# Design review: a minibinder against anti-sigma 70 protein

Target, anti-sigma 70 protein: MNKDIEIVREIITIASILIKFSREDIVEDRASFIGFLNEIGIKKDGRQLNQNSFRKLITNLTAEEKKTLISEFNEGFENIYRHLAMYSNN

Starting binder: MSRALRELRRFFRRRARLTEFARAFLRVLEDEERGERFVRAFREARSKEEFAEVIKALRAAAAR

A model of the two together, with the target as the first chain:
């Protein structure tokens, strides 16, 4: 069973590559980004992501886990996690 | 080597913890010739679907 933090770490890595190649458009649109993640095979518990499960991946992280991710990605792309966290605001 | 390849290598090499994808990505990018081919493929992808195919191809190349 993959912890949510491991899945989020992978998602941020993918977003970083998209941004590096000027495809922020894919990352900025939640539905498009979820579709992209599903296309390349990112899954939670063997199931494709949807709006609800994507939101839960972000919101279920503990404060400690969020701090860990921010520190891991603080160079070059440190705002990506915060950007994805904004998608989880409902 | 291209700026894009250099920056990708630097980004992933500097991570304190690498995901399975990032490790696979680096494995391919360590070969300059292969890395440049994938950088070119990323730059030439015009659609979201084409970009996704490049990522899948990179993961497949790294798995051998």
């Amino acid at each position: 069973m993959n912890k949510d933090i491991e899945i989020v770490r992978e998602i941020i890595t993918i977003a970083s590559i998209l941004i590096k190649f000027s495809r922020e458009d894919i990352v900025e649109d939640r539905a498009s980004f979820i579709g992209f993640l599903n296309e390349i095979g990112i899954k939670k518990d063997g199931r494709q992501l949807n709006q609800n499960s994507f939101r839960k991946l972000i919101t279920n992280l503990t404060a400690e886990e969020k701090k860990t991710l921010i520190s891991e990605f603080n160079e070059g792309f440190e705002n990506i996690y915060r950007h994805l966290a904004m998608y989880s605001n409902n | 080597m291209s700026r894009a390849l250099r920056e990708l290598r630097r980004f992933f090499r500097r991570r304190a913890r690498l995901t399975e994808f990032a490790r696979a990505f680096l494995r391919v990018l360590e070969d300059e010739e292969r890395g440049e081919r994938f950088v070119r493929a990323f730059r030439e992808a015009r659609s979201k679907e084409e970009f996704a195919e490049v990522i899948k191809a990179l993961r497949a190349a790294a798995a051998r």

Every structure and binding outcome described here was predicted by computation, not measured.

## 1. F42→I

In helix 3 of the starting binder, the first parent, F42 lay against target I17 and F21. With isoleucine there, the variant ranked lower and was dropped. I42 still reached target F21 but not I17, suggesting that the smaller side chain could not span this hydrophobic patch.

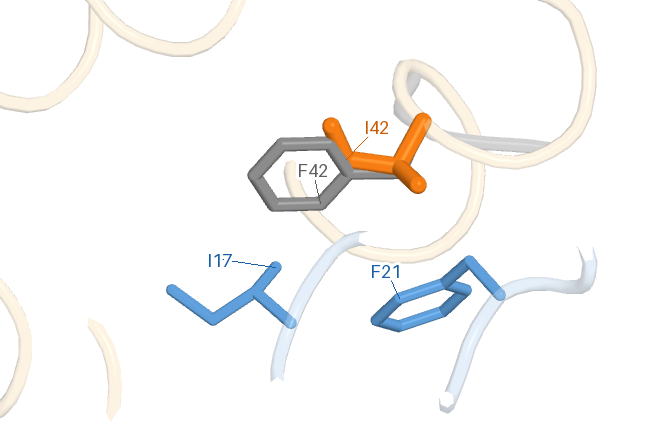
F42→I beside target I17 and F21, with the old side chain gray, the new one orange and target residues blue. Dashes in these pictures mark polar contacts in a single prediction; only those that persist from model to model count as bonds in the text.

## 2. R43→E and I55→Q

Binder R43 in helix 3 touched target F21, while I55 in helix 4 rested on target F36 and I40. Together the mutations were predicted to be very harmful, and the binder could no longer be placed reliably. Polar groups probably suited these nonpolar surfaces poorly, though neither mutation was tested alone.

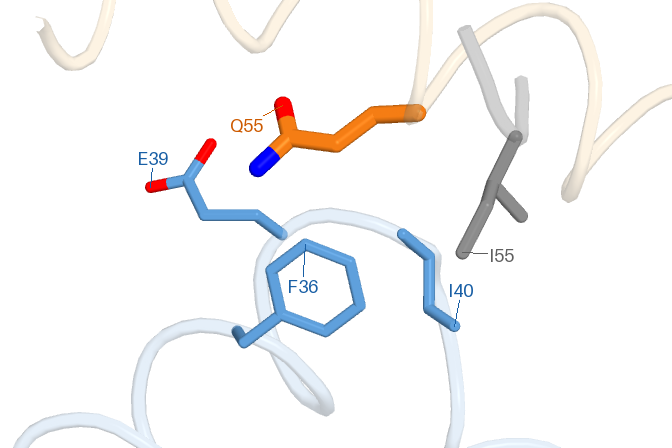
I55→Q with target F36, E39 and I40.

## 3. F12→Q

The ring of binder F12, in helix 1, covered target T13 and I17. The glutamine variant was expected to be a much weaker binder. No dependable binding arrangement emerged, probably because a flexible amide could not replace a broad hydrophobic face.

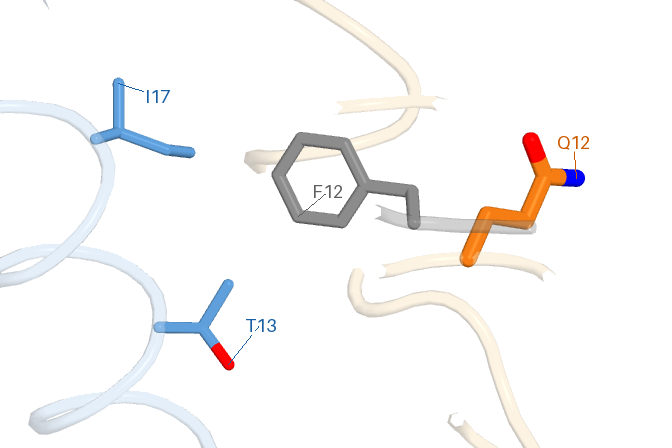
F12→Q with target T13 and I17.

## 4. K48→Q

In helix 4, binder K48 ran along target I26 and F36 and hydrogen-bonded to target S32. Glutamine here ranked far lower than the parent. Q48 bonded to the backbone of target S32 but left I26 and F36, so lost nonpolar contact may have contributed.

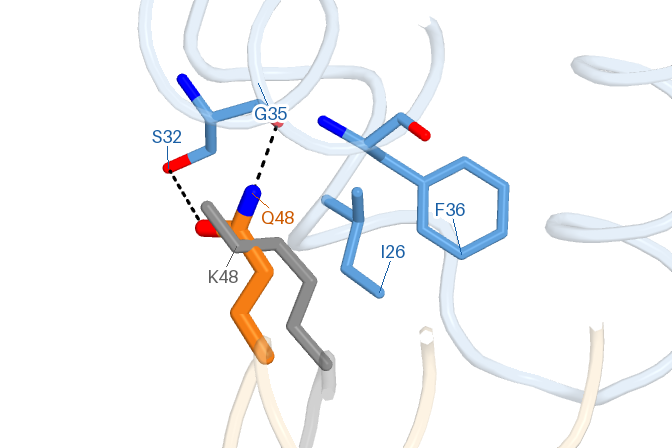
K48→Q among target I26, S32, G35 and F36.

## 5. R15→P

Binder R15, in helix 1, hydrogen-bonded to the backbone of target E72 and leaned on target F73. The proline variant was predicted to bind far more weakly. P15 made no lasting contact with the target and, lacking a backbone NH, may also have disrupted the helix.

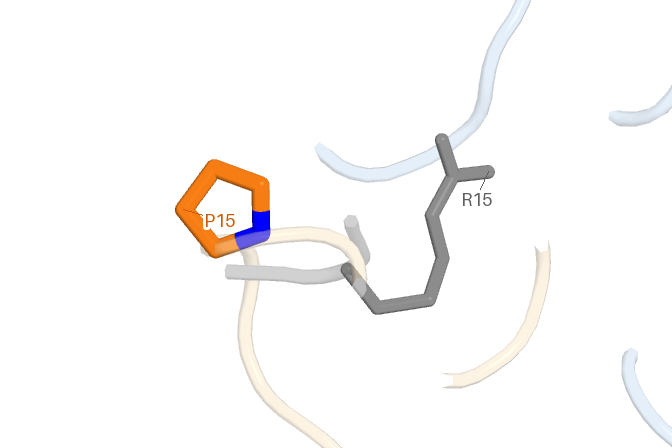
R15→P, with the old binder overlaid on the new pose and no target residue near enough to draw.

## 6. R15→V and F51→Y

This variant replaced binder R15, beside target E72 and F73, and helix 4 residue F51, nestled among target L18, F21, R23 and F36. It ranked lower. V15 retained target F73 but lost the hydrogen bond, while Y51 kept the same neighbours. The missing bond or a hydroxyl in a largely nonpolar pocket could have been responsible.

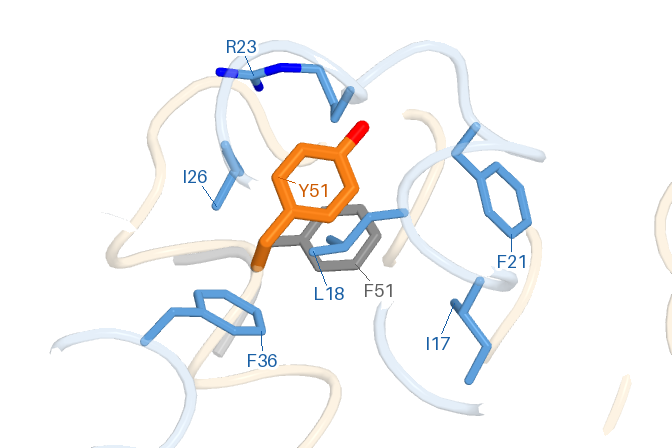
F51→Y among target I17, L18, F21, R23, I26 and F36.

## 7. F42→Y and I55→S

In the parent, F42 met target I17 and F21, and I55 met target F36 and I40. Much weaker binding was predicted for the double mutation. The complex had no reliable geometry, plausibly because both changes brought hydroxyls to hydrophobic surfaces, although their effects could not be separated.

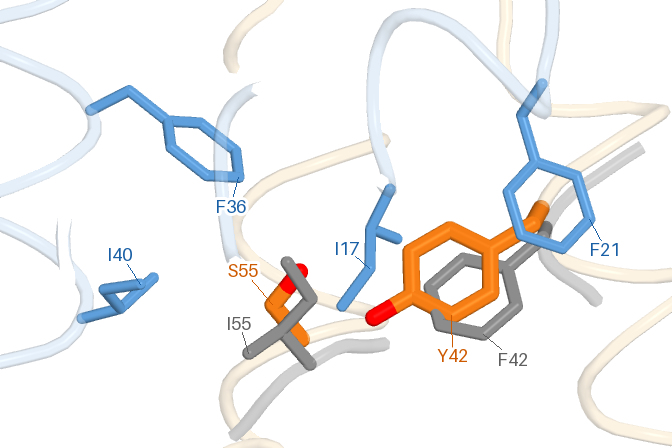
I55→S and F42→Y with target I17, F21, F36 and I40.

## 8. T19→K

Binder T19, in the loop after helix 1, touched target R9 and E10. Lysine was predicted to be harmful. K19 formed a salt bridge with target E72 but sat against the like-charged target R9. Binder F21 also left target E10, while binder A4 and F11 reached target F21 and T13, respectively. A long, charged side chain may have fitted this loop less well than threonine.

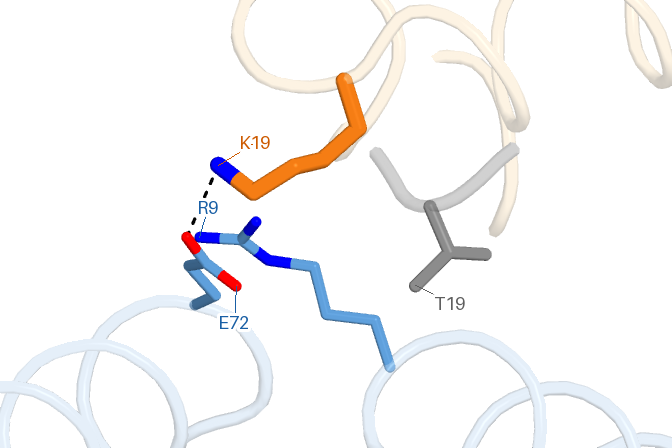
T19→K near target R9 and E72, with the old binder overlaid on the new pose.

## 9. R15→E and F51→P

The mutations replaced binder R15, next to target E72 and F73, and binder F51, in the pocket around target L18 and F36. The variant ranked far lower, leaving the starting design as parent. No trustworthy placement was found. An acid near target E72 and a proline within helix 4 were both plausible causes.

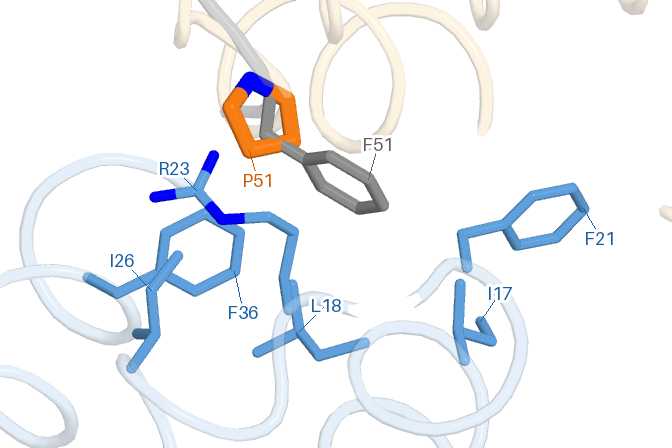
F51→P with target I17, L18, F21, R23, I26 and F36.

## 10. K48→A

Alanine replaced binder K48, which had contacted target I26, S32 and F36. This variant was predicted to bind more tightly and became the parent. A48 touched only target I26, so the bond to S32 appeared dispensable. Since glutamine had lost target I26 and fared badly, a compact nonpolar contact there may have mattered more.

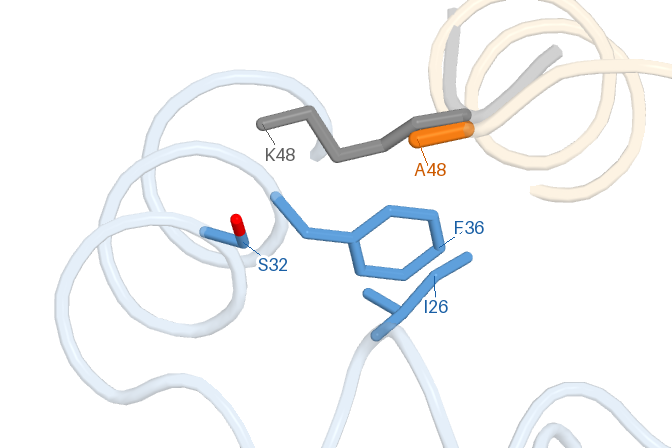
K48→A with target I26, S32 and F36.

## 11. F42→H

In the new parent, F42 still bridged target I17 and F21. Histidine was expected to make a far weaker binder, and the model gave no convincing pose. Taken with the isoleucine result, this suggested that the position needed both size and hydrophobicity, which a polar ring did not supply.

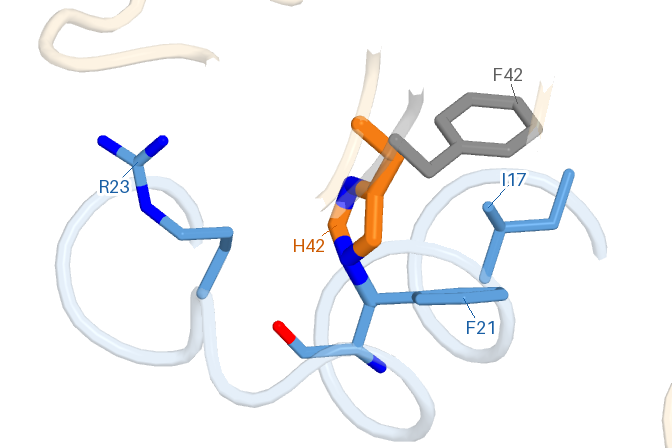
F42→H with target I17, F21 and R23.

## 12. R17→I

Late in helix 1, binder R17 formed a salt bridge with target E6 and lay against target R9 despite their like charges. The isoleucine variant ranked lower. I17 had no stable partner on the target, although binder L18 gained contact with target E72. Losing the arginine's contacts may have outweighed any relief from repulsion.

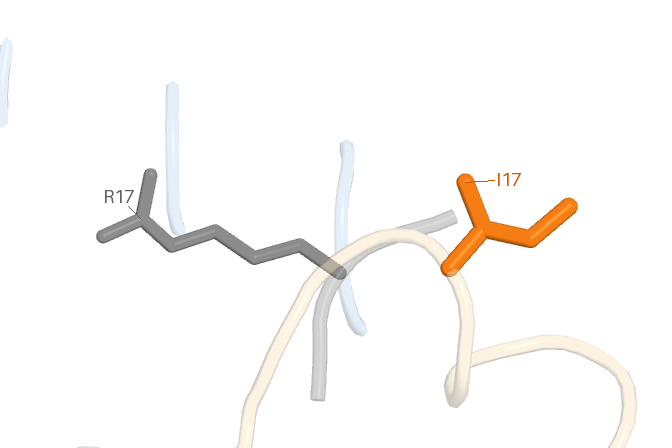
R17→I, with the old binder superimposed on the new pose and no target residue close enough to show.

## 13. R17→Q and T19→D

Binder R17 had engaged target E6 and R9, and T19 had touched target R9 and E10. Changing both was predicted to be harmful, so the parent stood. Q17 made no persistent contact, and D19 approached the like-charged target E6. Among other shifts, binder F21 lost target I14. Repulsion or lost contacts could explain the result, without singling out either mutation.

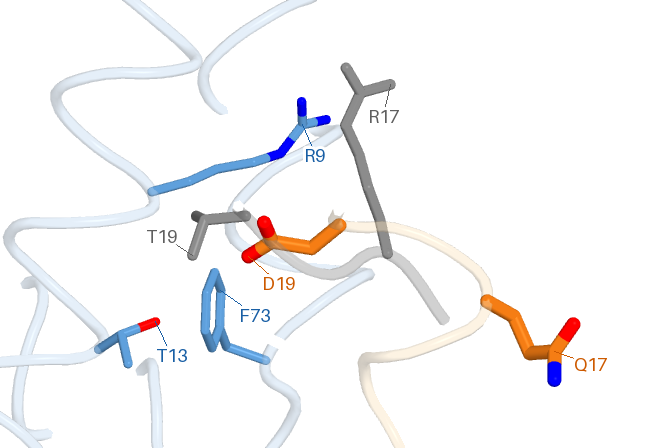
T19→D and R17→Q with target R9, T13 and F73, the old binder overlaid on the new pose.

## 14. A4→K and L26→S

Neither binder A4 in helix 1 nor L26 in helix 2 had consistently touched the target. The variant ranked higher, and both mutations were carried forward. K4 hydrogen-bonded to the backbone of target K20 and lay on target F21, while S26 stayed out of contact.

Elsewhere, binder L18 met target E72, T19 hydrogen-bonded to target T13, and the E20 backbone bonded to target E10. Binder R17 let go of target E6 and R9. The lysine's reach was a plausible source of the gain, but an indirect effect of S26 could not be excluded.

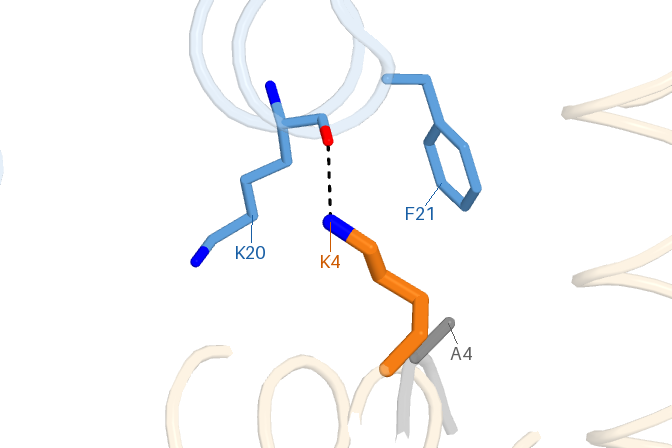
A4→K with target K20 and F21.

## 15. R15→H

Binder R15 now formed a salt bridge with target E75, besides contacting target F73 and the E72 backbone. With histidine, the design was predicted to bind more weakly. H15 preserved the latter contacts but not the bridge, and the backbone of binder A45 lost its bond to target R23. Arginine's length may have suited the site better, though no single lost contact was shown to be the cause.

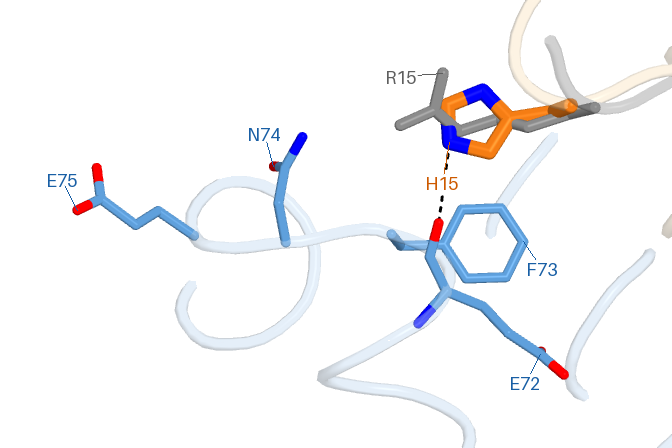
R15→H with target E72, F73, N74 and E75.

## 16. E20→I and E53→K

Binder E20 in helix 2 bonded through its backbone to target E10, and E53 in helix 4 sat near the like-charged target E39. The pair was predicted to be harmless but brought no gain and was not kept. I20 retained the bond, which needed no particular side chain, and K53 found no steady partner. The apparent repulsion had perhaps cost little.

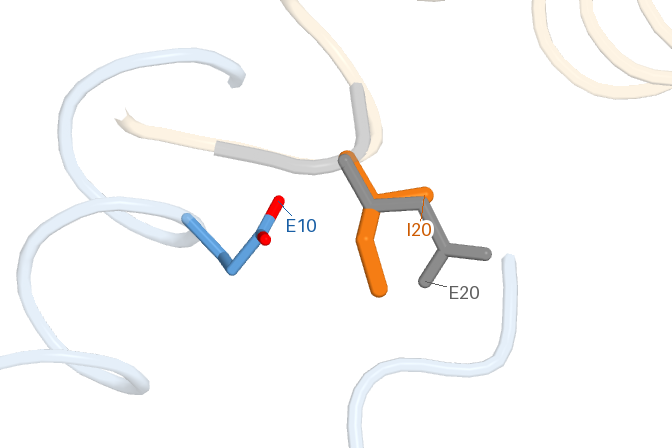
E20→I with target E10.

## 17. K4→E and L18→A

At opposite ends of helix 1, binder K4 engaged target K20 and F21, and L18 touched target E72. This variant ranked far below the parent. E4 lost hold of the target, and A18 only grazed target R9. Binder R15, T19 and V39 also lost their links to target E75, T13 and F21, respectively. The helix may have loosened at both ends, but each mutation's share was unknown.

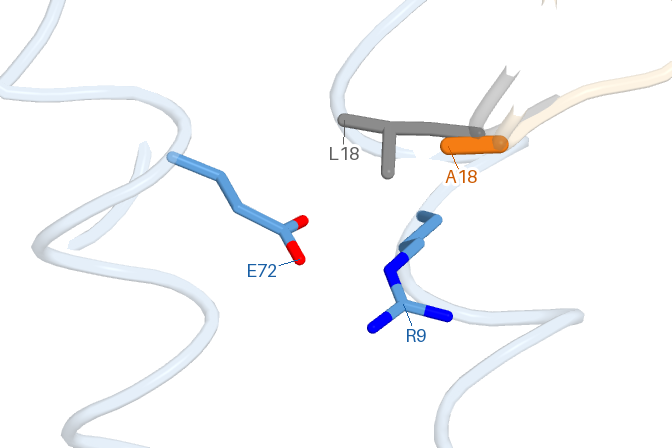
L18→A with target R9 and E72.

## 18. F11→L and T19→S

Binder F11 in helix 1 lay against target S16, K20 and F73, while T19 contacted target R9, E10 and T13. The result was expected to be a weaker binder. L11 kept only target S16, S19 merely brushed target R9, and binder R15 lost its bonds to target E72 and E75. Either smaller side chain may have left its site underfilled.

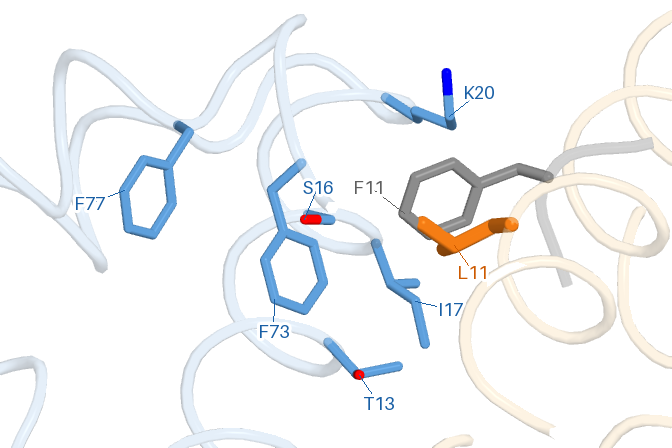
F11→L among target T13, S16, I17, K20, F73 and F77.

## 19. E7→D

Binder E7 in helix 1 formed a salt bridge with target K20. Aspartate ranked about level with the parent and was not adopted. D7 kept the bridge, suggesting that either acid could reach. Binder R15 lost its bridge to target E75 without evident cost, so that contact alone probably did not explain the R15→H result.

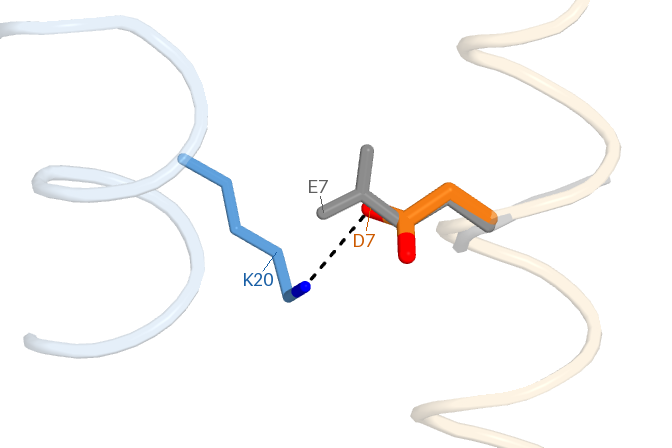
E7→D with target K20.

## The resulting design

The best design came from variant 14. It carried A4→K, L26→S and K48→A, ranked far higher than the start, and had a confidently predicted interface.

Final binder: MSRKLRELRRFFRRRARLTEFARAFSRVLEDEERGERFVRAFREARSAEEFAEVIKALRAAAAR

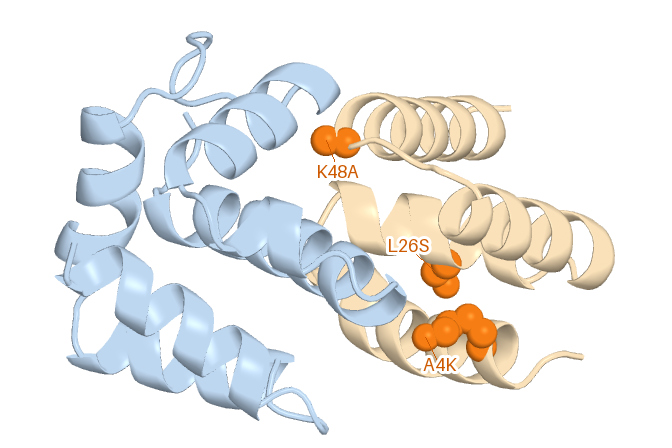
The whole final complex, with the target pale blue, the binder pale orange and side chains that differ from the start as orange spheres.

## What this target wanted from a binder

The predictions favored large hydrophobic side chains over target I17, L18, F21, F36 and I40. Binder F12 and F42 had the clearest support, from single mutations. Binder F51 and I55 covered the same surface and F11 reached target F73, but these were changed only in pairs. Binder L8, F21 and F25 added nonpolar contacts that went untested.

Around that core, the predictions favored a small nonpolar residue at binder position 48, arginine at 15 beside target E72 and F73, and threonine in the loop at 19. Lysine at 4 was favored together with serine at 26. Either acid served at 7, and positions 20 and 53 tolerated a joint change.

They disfavored polar or smaller replacements in the core, glutamine at 48, isoleucine at 17, proline within the contacting helices, and variants with either charge at 19. An added salt bridge or a retained hydrogen bond did not ensure tighter predicted binding, and preserving hydrophobic fit appeared to be the better guide.